Researcher: The binder covers a mostly helical surface of an NAD-binding protein from Haloarculaceae, where exposed leucines lie among many charged side chains.

The target sequence is: MRLRQERLDGDSRDGAGEYVVLGGGRLGASIARRLRAAGHAVTLVDERQDATDLPGVCGDPSDRRVLARAGLSERSTVVVATRRDRRNLLVAQLVRTRFAVREVLVLVNTPDRRDLVAETGHEPVCVTSVVSEAVTERLDGLSTDRERAG

The starting binder, a 71-residue minibinder, is: NNKKKKKKKITREKAEKLLKRMKKVFEDDGEDEEYEKELELSLELLIEYMKNKYDPESIEILKEIKEKLLK

Predicted structure:
Amino acid sequence: MRLRQERLDGDSRDGAGEYVVLGGGRLGASIARRLRAAGHAVTLVDERQDATDLPGVCGDPSDRRVLARAGLSERSTVVVATRRDRRNLLVAQLVRTRFAVREVLVLVNTPDRRDLVAETGHEPVCVTSVVSEAVTERLDGLSTDRERAG
Amino acid sequence: NNKKKKKKKITREKAEKLLKRMKKVFEDDGEDEEYEKELELSLELLIEYMKNKYDPESIEILKEIKEKLLK
Repeated sequence: MRLRQERLDGDSRDGAGEYVVLGGGRLGASIARRLRAAGHAVTLVDERQDATDLPGVCGDPSDRRVLARAGLSERSTVVVATRRDRRNLLVAQLVRTRFAVREVLVLVNTPDRRDLVAETGHEPVCVTSVVSEAVTERLDGLSTDRERAG
Repeated sequence: NNKKKKKKKITREKAEKLLKRMKKVFEDDGEDEEYEKELELSLELLIEYMKNKYDPESIEILKEIKEKLLK
């Protein structure tokens, strides 16, 4: 099948390890669904993974044994989305240094931690900033539409 | 863009600031039974990652500061 493709694990495009979402509950599942709907292979690692329709591993993403089952490699893109910034930092560090993952996107809740995550070699997404920007942009668009419709 | 050409240097002042900011994340998220083990592992993993980007003298500075922060 994948004799000359990027991986020889059976399913080259739908194989485990292309995108891996670590934790996040409903948010993590939502991210994984969006990636899958966009045509990507996605693995969800979460304590409630088995209550979803998503492929993956049921367990704590901060547990090395659970991570070992996730099919992580240097070609994986990982999203770390647990509830605590401390755990997100630790998990991101683990997957990069122990599992050779090169592309790690890390959710953080405070802008101050965004700079720290970037300085330590990971790509941060500040949840508070993203949500705030999205809400205010939507509200501004509603105001503009009402003026033009008048 | 590829930033892996030459190994960087870090001053003691910047290394201290970096590791103290890491420790603060662990303090702010609460100190439970796992706190000290997770902090120690986090600092070890950070230094291990930085070995690919920083020269050996900088790594020794980081190791020295890590030991001070862990008591």

Modeller: Its first two helices lie against that surface. All structures and binding outcomes discussed here are computer predictions, not measurements.

Researcher: What happens when the binder changes Val25 to Tyr, Asp29 to Tyr and Glu38 to Met?

Modeller: That variant underperforms badly in silico. Tyr25 adds a hydrogen bond, but Tyr29 loses the aspartate's hydrogen bonds to the target backbone at Asp85 and Arg86, and its salt bridge with Arg113. Met38 gives up salt bridges to target Arg86 and Arg87. Removing acids from such a basic patch probably outweighs the gain.

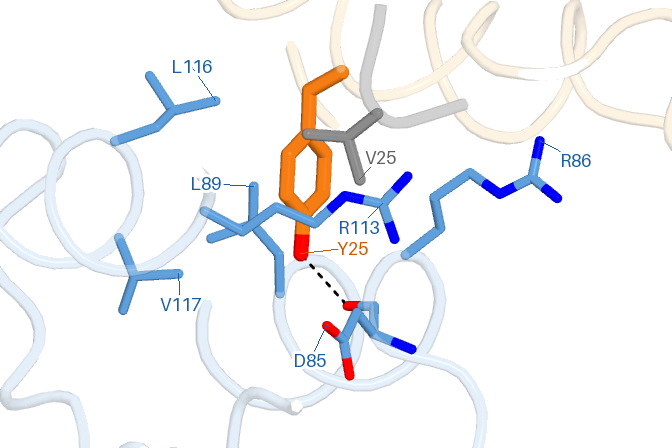
Val25 to Tyr near target Asp85, Arg86 and Arg113, with the old side chain gray, the new one orange and target residues blue. These views use one predicted model apiece and draw its polar contacts as dashes; the text goes by what most predictions agree on, which may be fewer bonds.

Researcher: And Lys4 to Glu, Asp29 to Glu and Leu46 to Gln?

Modeller: This variant outperforms the start in silico and becomes the parent sequence. Glu29, in the first helix, keeps the aspartate's bonds and also packs against target Arg84 and Asp85, despite the latter's like charge. In the second helix, Leu46 only rests on target Thr120, whereas Gln46 also hydrogen-bonds to its backbone and to Gln93. Glu4 has no stable contact. Either interface change could be responsible.

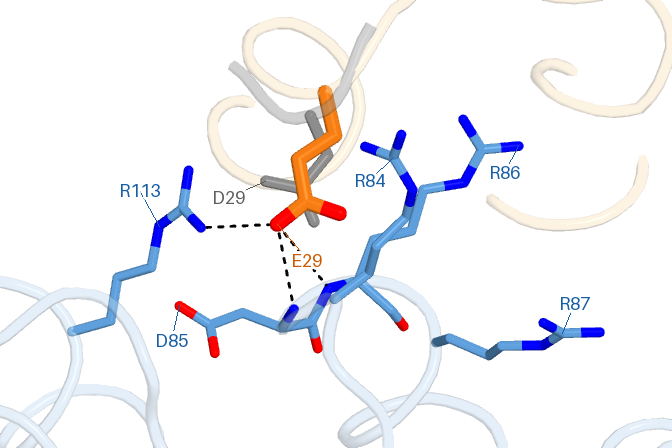
Asp29 to Glu beside target Arg84, Asp85, Arg86 and Arg113.

Researcher: What about Lys3 to Asn, Gln46 to Asn and Lys68 to Glu?

Modeller: Together they are predicted to be deleterious. Asn46 keeps the amide but is one carbon shorter, and it loses the hydrogen bonds to target Gln93 and Thr120. The other positions are off the interface, so insufficient reach is the likely cause.

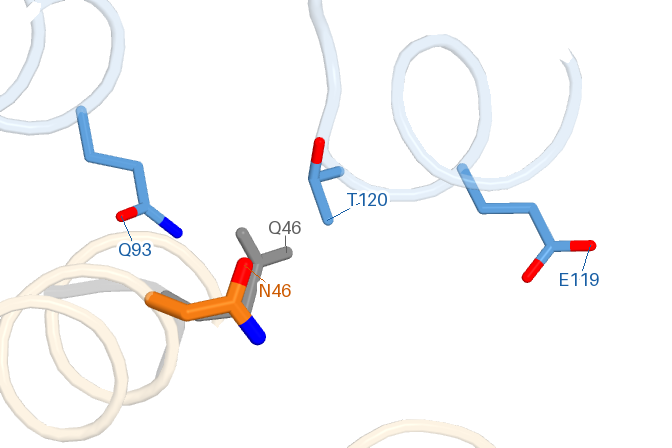
Gln46 to Asn near target Gln93 and Thr120.

Researcher: Suppose Leu45 goes to Lys, Gln46 to Lys and Tyr49 to Trp?

Modeller: The predicted effect is neutral, so the parent stays. Lys45 keeps contact with target Thr97 but leaves Gln93 and Leu94. Lys46 still bonds to the target's Thr120 backbone, consistent with length mattering there. Trp49 loses the hydrogen bond to target Arg96 but still lies against it.

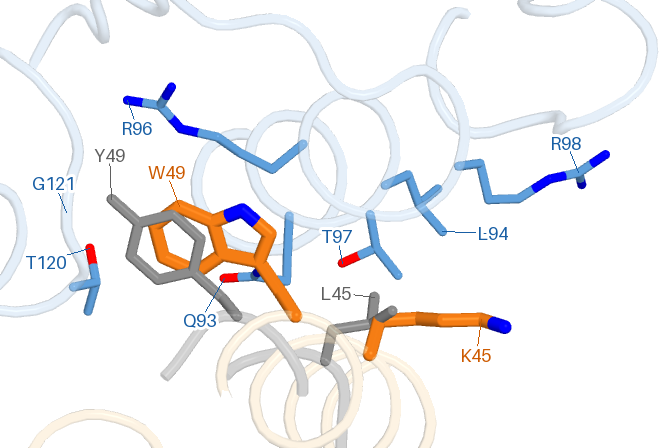
Tyr49 to Trp and Leu45 to Lys near target Leu94, Arg96 and Thr97.

Researcher: How do Leu18 to Ile, Leu41 to Arg and Tyr49 to Trp fare?

Modeller: They match the parent in silico. Ile18 preserves contact with target Glu119, and Arg41 with Leu90, though it brings a positive charge near target Arg64. Trp49 again packs on target Arg96 without the hydrogen bond, suggesting the ring matters more than the hydroxyl.

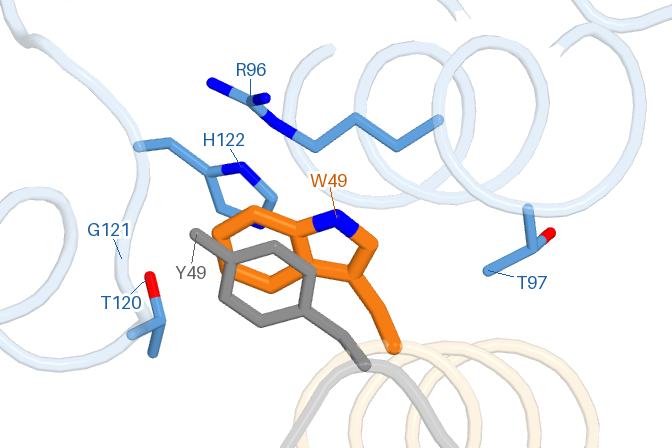
Tyr49 to Trp beside target Arg96 and His122.

Researcher: And Ala15 to Ile, Leu18 to Ile and Met22 to Ile?

Modeller: This set is predicted to be neutral. Ile22 keeps methionine's contacts with target Leu89 and Thr120 and adds Leu116, as suits a similarly hydrophobic residue. Ile18 now only grazes target Glu119, and position 15 stays off the interface.

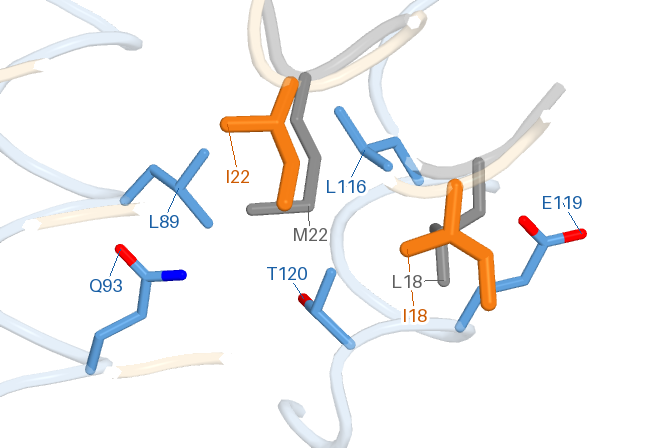
Met22 to Ile and Leu18 to Ile near target Leu89, Leu116, Glu119 and Thr120.

Researcher: What do Glu29 to Trp and Gln46 to Tyr do?

Modeller: They are predicted to be strongly deleterious. Trp29 lies against target Asp85, Arg86 and Arg113 without the glutamate's backbone hydrogen bonds or salt bridge. Tyr46 touches target Thr120 but loses glutamine's hydrogen bonds. Aromatic bulk seems a poor substitute for these polar links, though the two effects can't be separated.

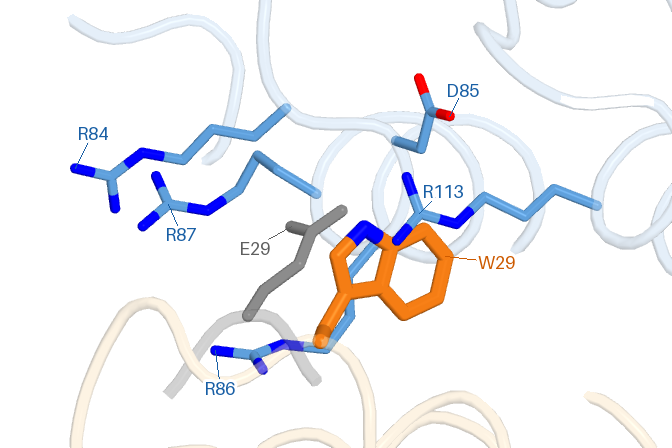
Glu29 to Trp beside target Asp85, Arg86 and Arg113.

Researcher: How about Met22 to Arg, Glu29 to Gln and Glu34 to Ala?

Modeller: The variant underperforms by a wide margin in silico. The binder shifts position, and none of the new residues holds a stable contact. Met22's packing against target Leu89 and Thr120 is gone, as is Glu29's whole network, while Glu34 had little contact to lose. Charging a hydrophobic position and neutralizing the acid could both contribute.

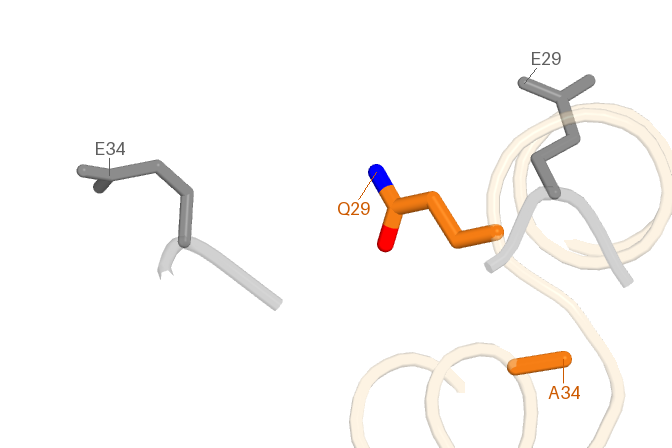
Glu29 to Gln and Glu34 to Ala, with the parent binder superimposed on the variant's pose and no target residue near enough to draw.

Researcher: What of Tyr35 to Phe, Leu41 to Met and Leu45 to Ile?

Modeller: The prediction is neutral. Met41 still covers target Leu90, while Ile45 retains target Gln93, Leu94 and Thr97 and adds Arg98. Phe35, like the tyrosine, merely brushes target Arg86. The exposed target leucines appear to accept various hydrophobic shapes.

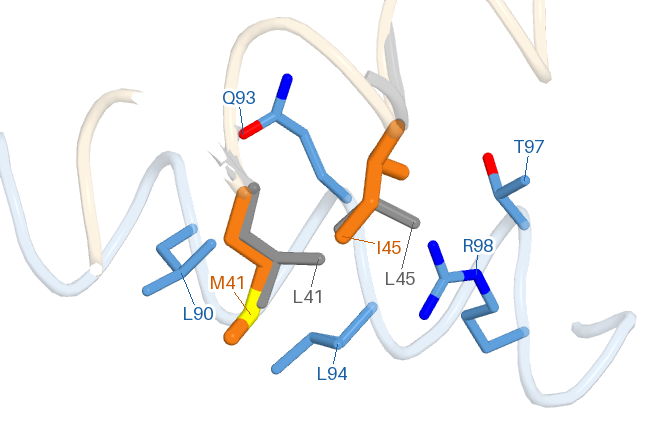
Leu45 to Ile and Leu41 to Met against target Leu90, Gln93 and Leu94.

Researcher: And Phe26 to Asp with Glu29 to Gln?

Modeller: That pair underperforms in silico. Gln29 loses the glutamate's bonds and only skims target Arg84. Asp26, replacing a ring that rests on target Arg86, takes over the Asp85 and Arg86 backbone bonds and the Arg113 salt bridge. The site seems to favor a carboxylate, but supplying it from position 26 at the ring's expense does not fully compensate.

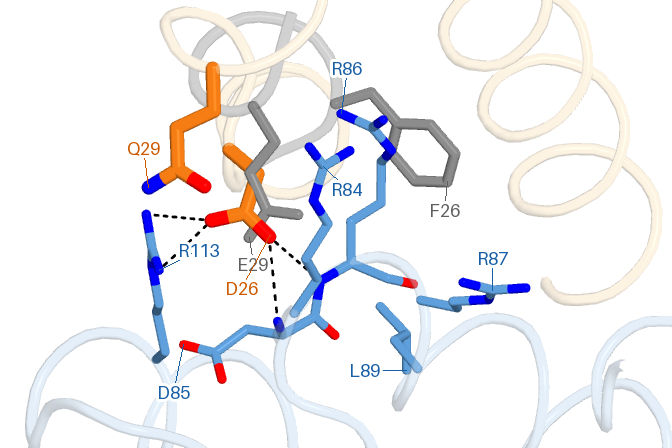
Glu29 to Gln and Phe26 to Asp near target Asp85, Arg86 and Arg113.

Researcher: What follows from Met22 to Ile and Glu34 to Thr?

Modeller: Performance in silico is essentially unchanged. Ile22 again stands in for methionine against target Leu89 and Thr120. Thr34 hydrogen-bonds to target Arg86, which the glutamate hardly reaches, but Gln46 loses its bond to the target's Thr120 backbone, perhaps offsetting that.

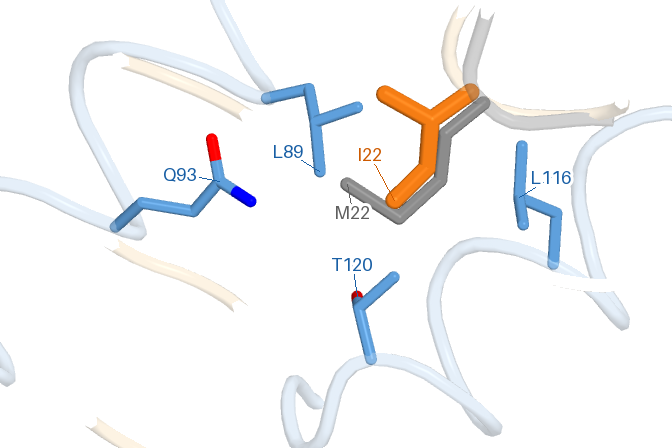
Met22 to Ile near target Leu89 and Thr120.

Researcher: And Phe26 to Ile with Tyr49 to Ala?

Modeller: These changes are predicted to be deleterious. Ile26 still touches target Arg86, but Ala49 is too small to keep tyrosine's contacts with target Arg96 and Gly121. Since tryptophan is tolerated there, losing that ring is a plausible cause, although Ile26 may share the blame.

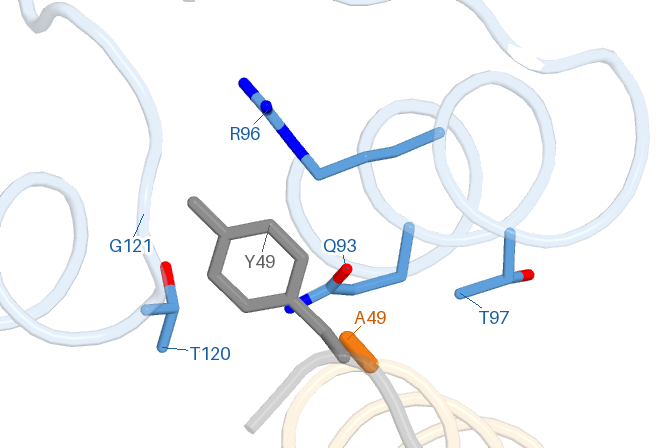
Tyr49 to Ala near target Arg96, Thr97 and Gly121.

Researcher: What about Leu18 to Ile with Glu34 to Asn?

Modeller: This variant outperforms the parent in silico and replaces it. Ile18 meets target Glu119 as leucine does, and Asn34 has no stable contact, so the new side chains don't explain the gain. Elsewhere, binder Gln46 gains a hydrogen bond to target His122 and Glu29 packs against Arg113, while some other contacts lapse. Ile18 also appears in neutral variants, and neither change can be credited alone.

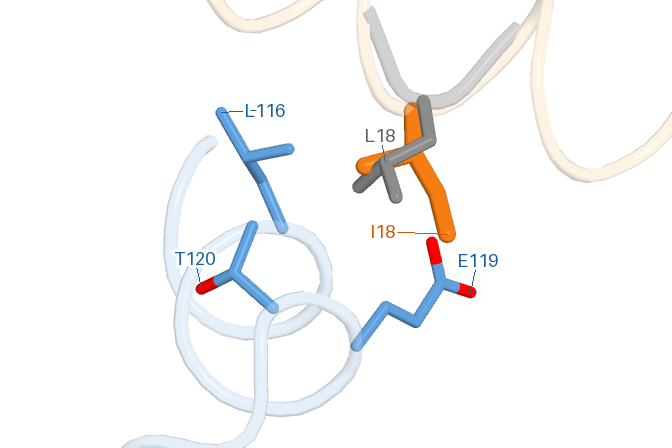
Leu18 to Ile near target Leu116, Glu119 and Thr120.

Researcher: From that parent sequence, what do Lys3 to Asn, Met50 to Phe and Lys71 to Gln do?

Modeller: They are predicted to be neutral. Phe50 reaches target Thr120, which methionine does not hold, but binder Gln46 loses its bond to target His122. The changes near the binder's ends make no stable contact.

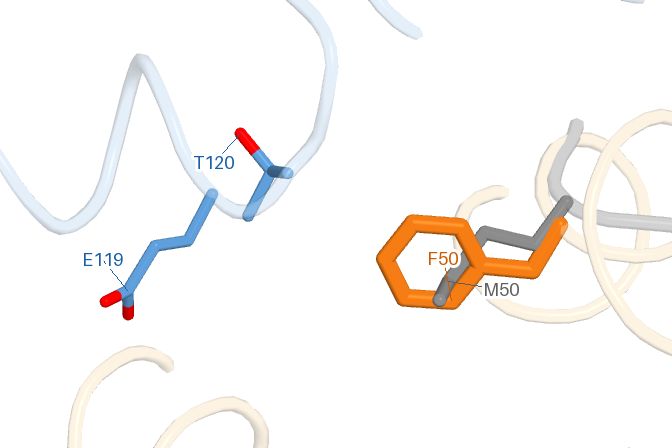
Met50 to Phe near target Glu119 and Thr120.

Researcher: And Glu31 to Gln with Glu67 to Asp?

Modeller: In silico, the variant is level with the parent. Loop residue 31 loses only a faint contact with target Arg84, which now forms a salt bridge with binder Glu29. Position 67, in the third helix, is off the interface.

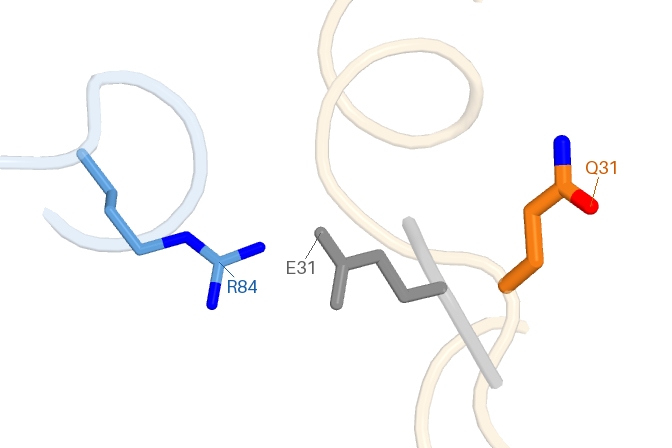
Glu31 to Gln near target Arg84.

Researcher: How do Asn52 to Gly and Pro56 to Ser compare?

Modeller: Their predicted effect is neutral. Neither position engages the target before or after, and a new salt bridge between binder Glu33 and target Arg86 brings no evident benefit.

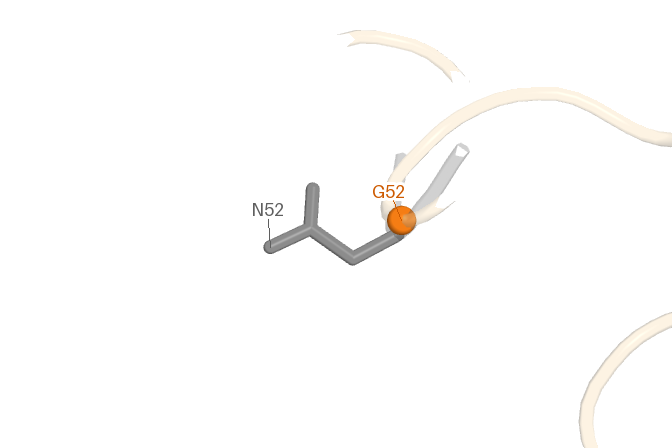
Asn52 to Gly, with no target residue near enough to draw.

Researcher: What about Leu41 to Ile and Lys53 to Ala?

Modeller: The variant neither outperforms nor underperforms in silico. Ile41 largely withdraws from target Leu90, suggesting that close packing there is not essential. Position 53 has no stable contact either way.

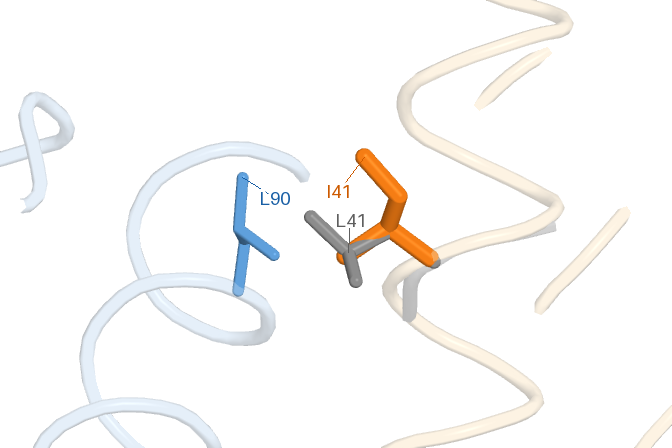
Leu41 to Ile beside target Leu90.

Researcher: And Lys14 to Arg, Leu41 to Gly and Leu45 to Glu?

Modeller: That combination is predicted to be highly deleterious. Arg14, like the lysine, hardly touches target Glu119. Gly41 nearly abandons target Leu90. Glu45 still meets target Gln93 and Leu94 and gains salt bridges with Arg64 and Arg98, yet binder Ser42 and Gln46 each lose a hydrogen bond. Glycine may loosen the helix, or removing both leucines may cost too much hydrophobic cover.

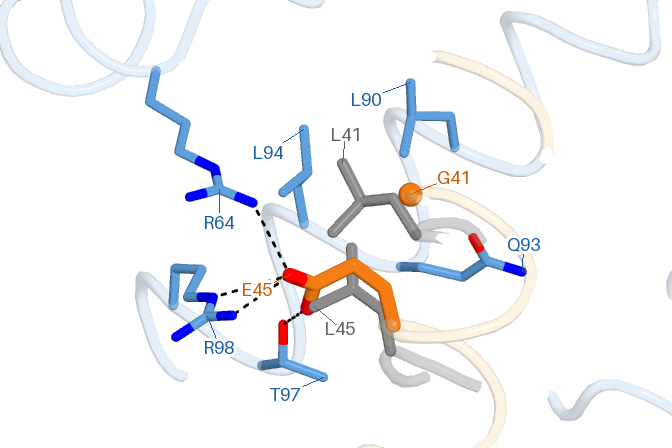
Leu45 to Glu and Leu41 to Gly near target Arg64, Leu90, Leu94 and Arg98.

Researcher: Which design comes out best overall?

Modeller: The parent carrying Lys4 to Glu, Leu18 to Ile, Asp29 to Glu, Glu34 to Asn and Leu46 to Gln. It far outperforms the start in silico, with a confidently predicted interface.

Its sequence is: NNKEKKKKKITREKAEKILKRMKKVFEDEGEDENYEKELELSLELQIEYMKNKYDPESIEILKEIKEKLLK

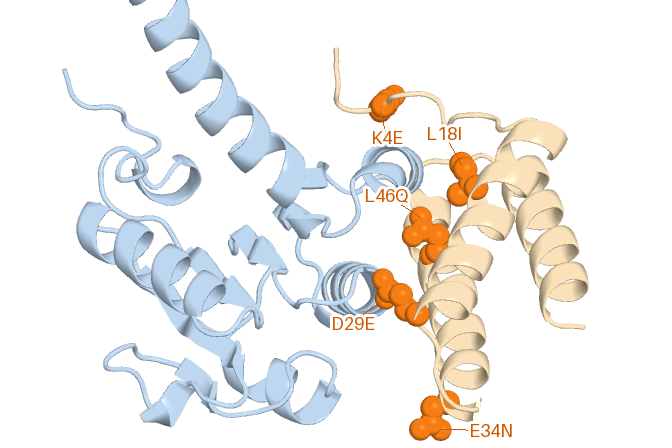
The final complex, with the target pale blue, the binder pale orange and side chains that differ from the start as orange spheres.

Researcher: So what does this target want from a binder?

Modeller: The predictions favor an acid at binder position 29, glutamate in the best design, bonding to the target's Asp85 and Arg86 backbone and pairing with Arg113. Binder Asp28 and Glu38 add salt bridges to target Arg113 and Arg86, with Val25 and Phe26 packing nearby. Position 46 suits a long, flexible polar side chain, with glutamine reaching target Gln93, Thr120 and His122, while binder Ser42 also bonds to Gln93. Position 49 favors an aromatic ring against target Arg96, and position 22 a hydrophobic residue near target Leu116 and Thr120. Leucines at 41 and 45 cover target Leu90 and Leu94 but tolerate several replacements.

Because the changes come in groups, the cautions are inferences. The predictions argue against removing the charge at 29, placing asparagine or tyrosine at 46, shrinking 49, putting arginine at 22, or combining glycine at 41 with glutamate at 45.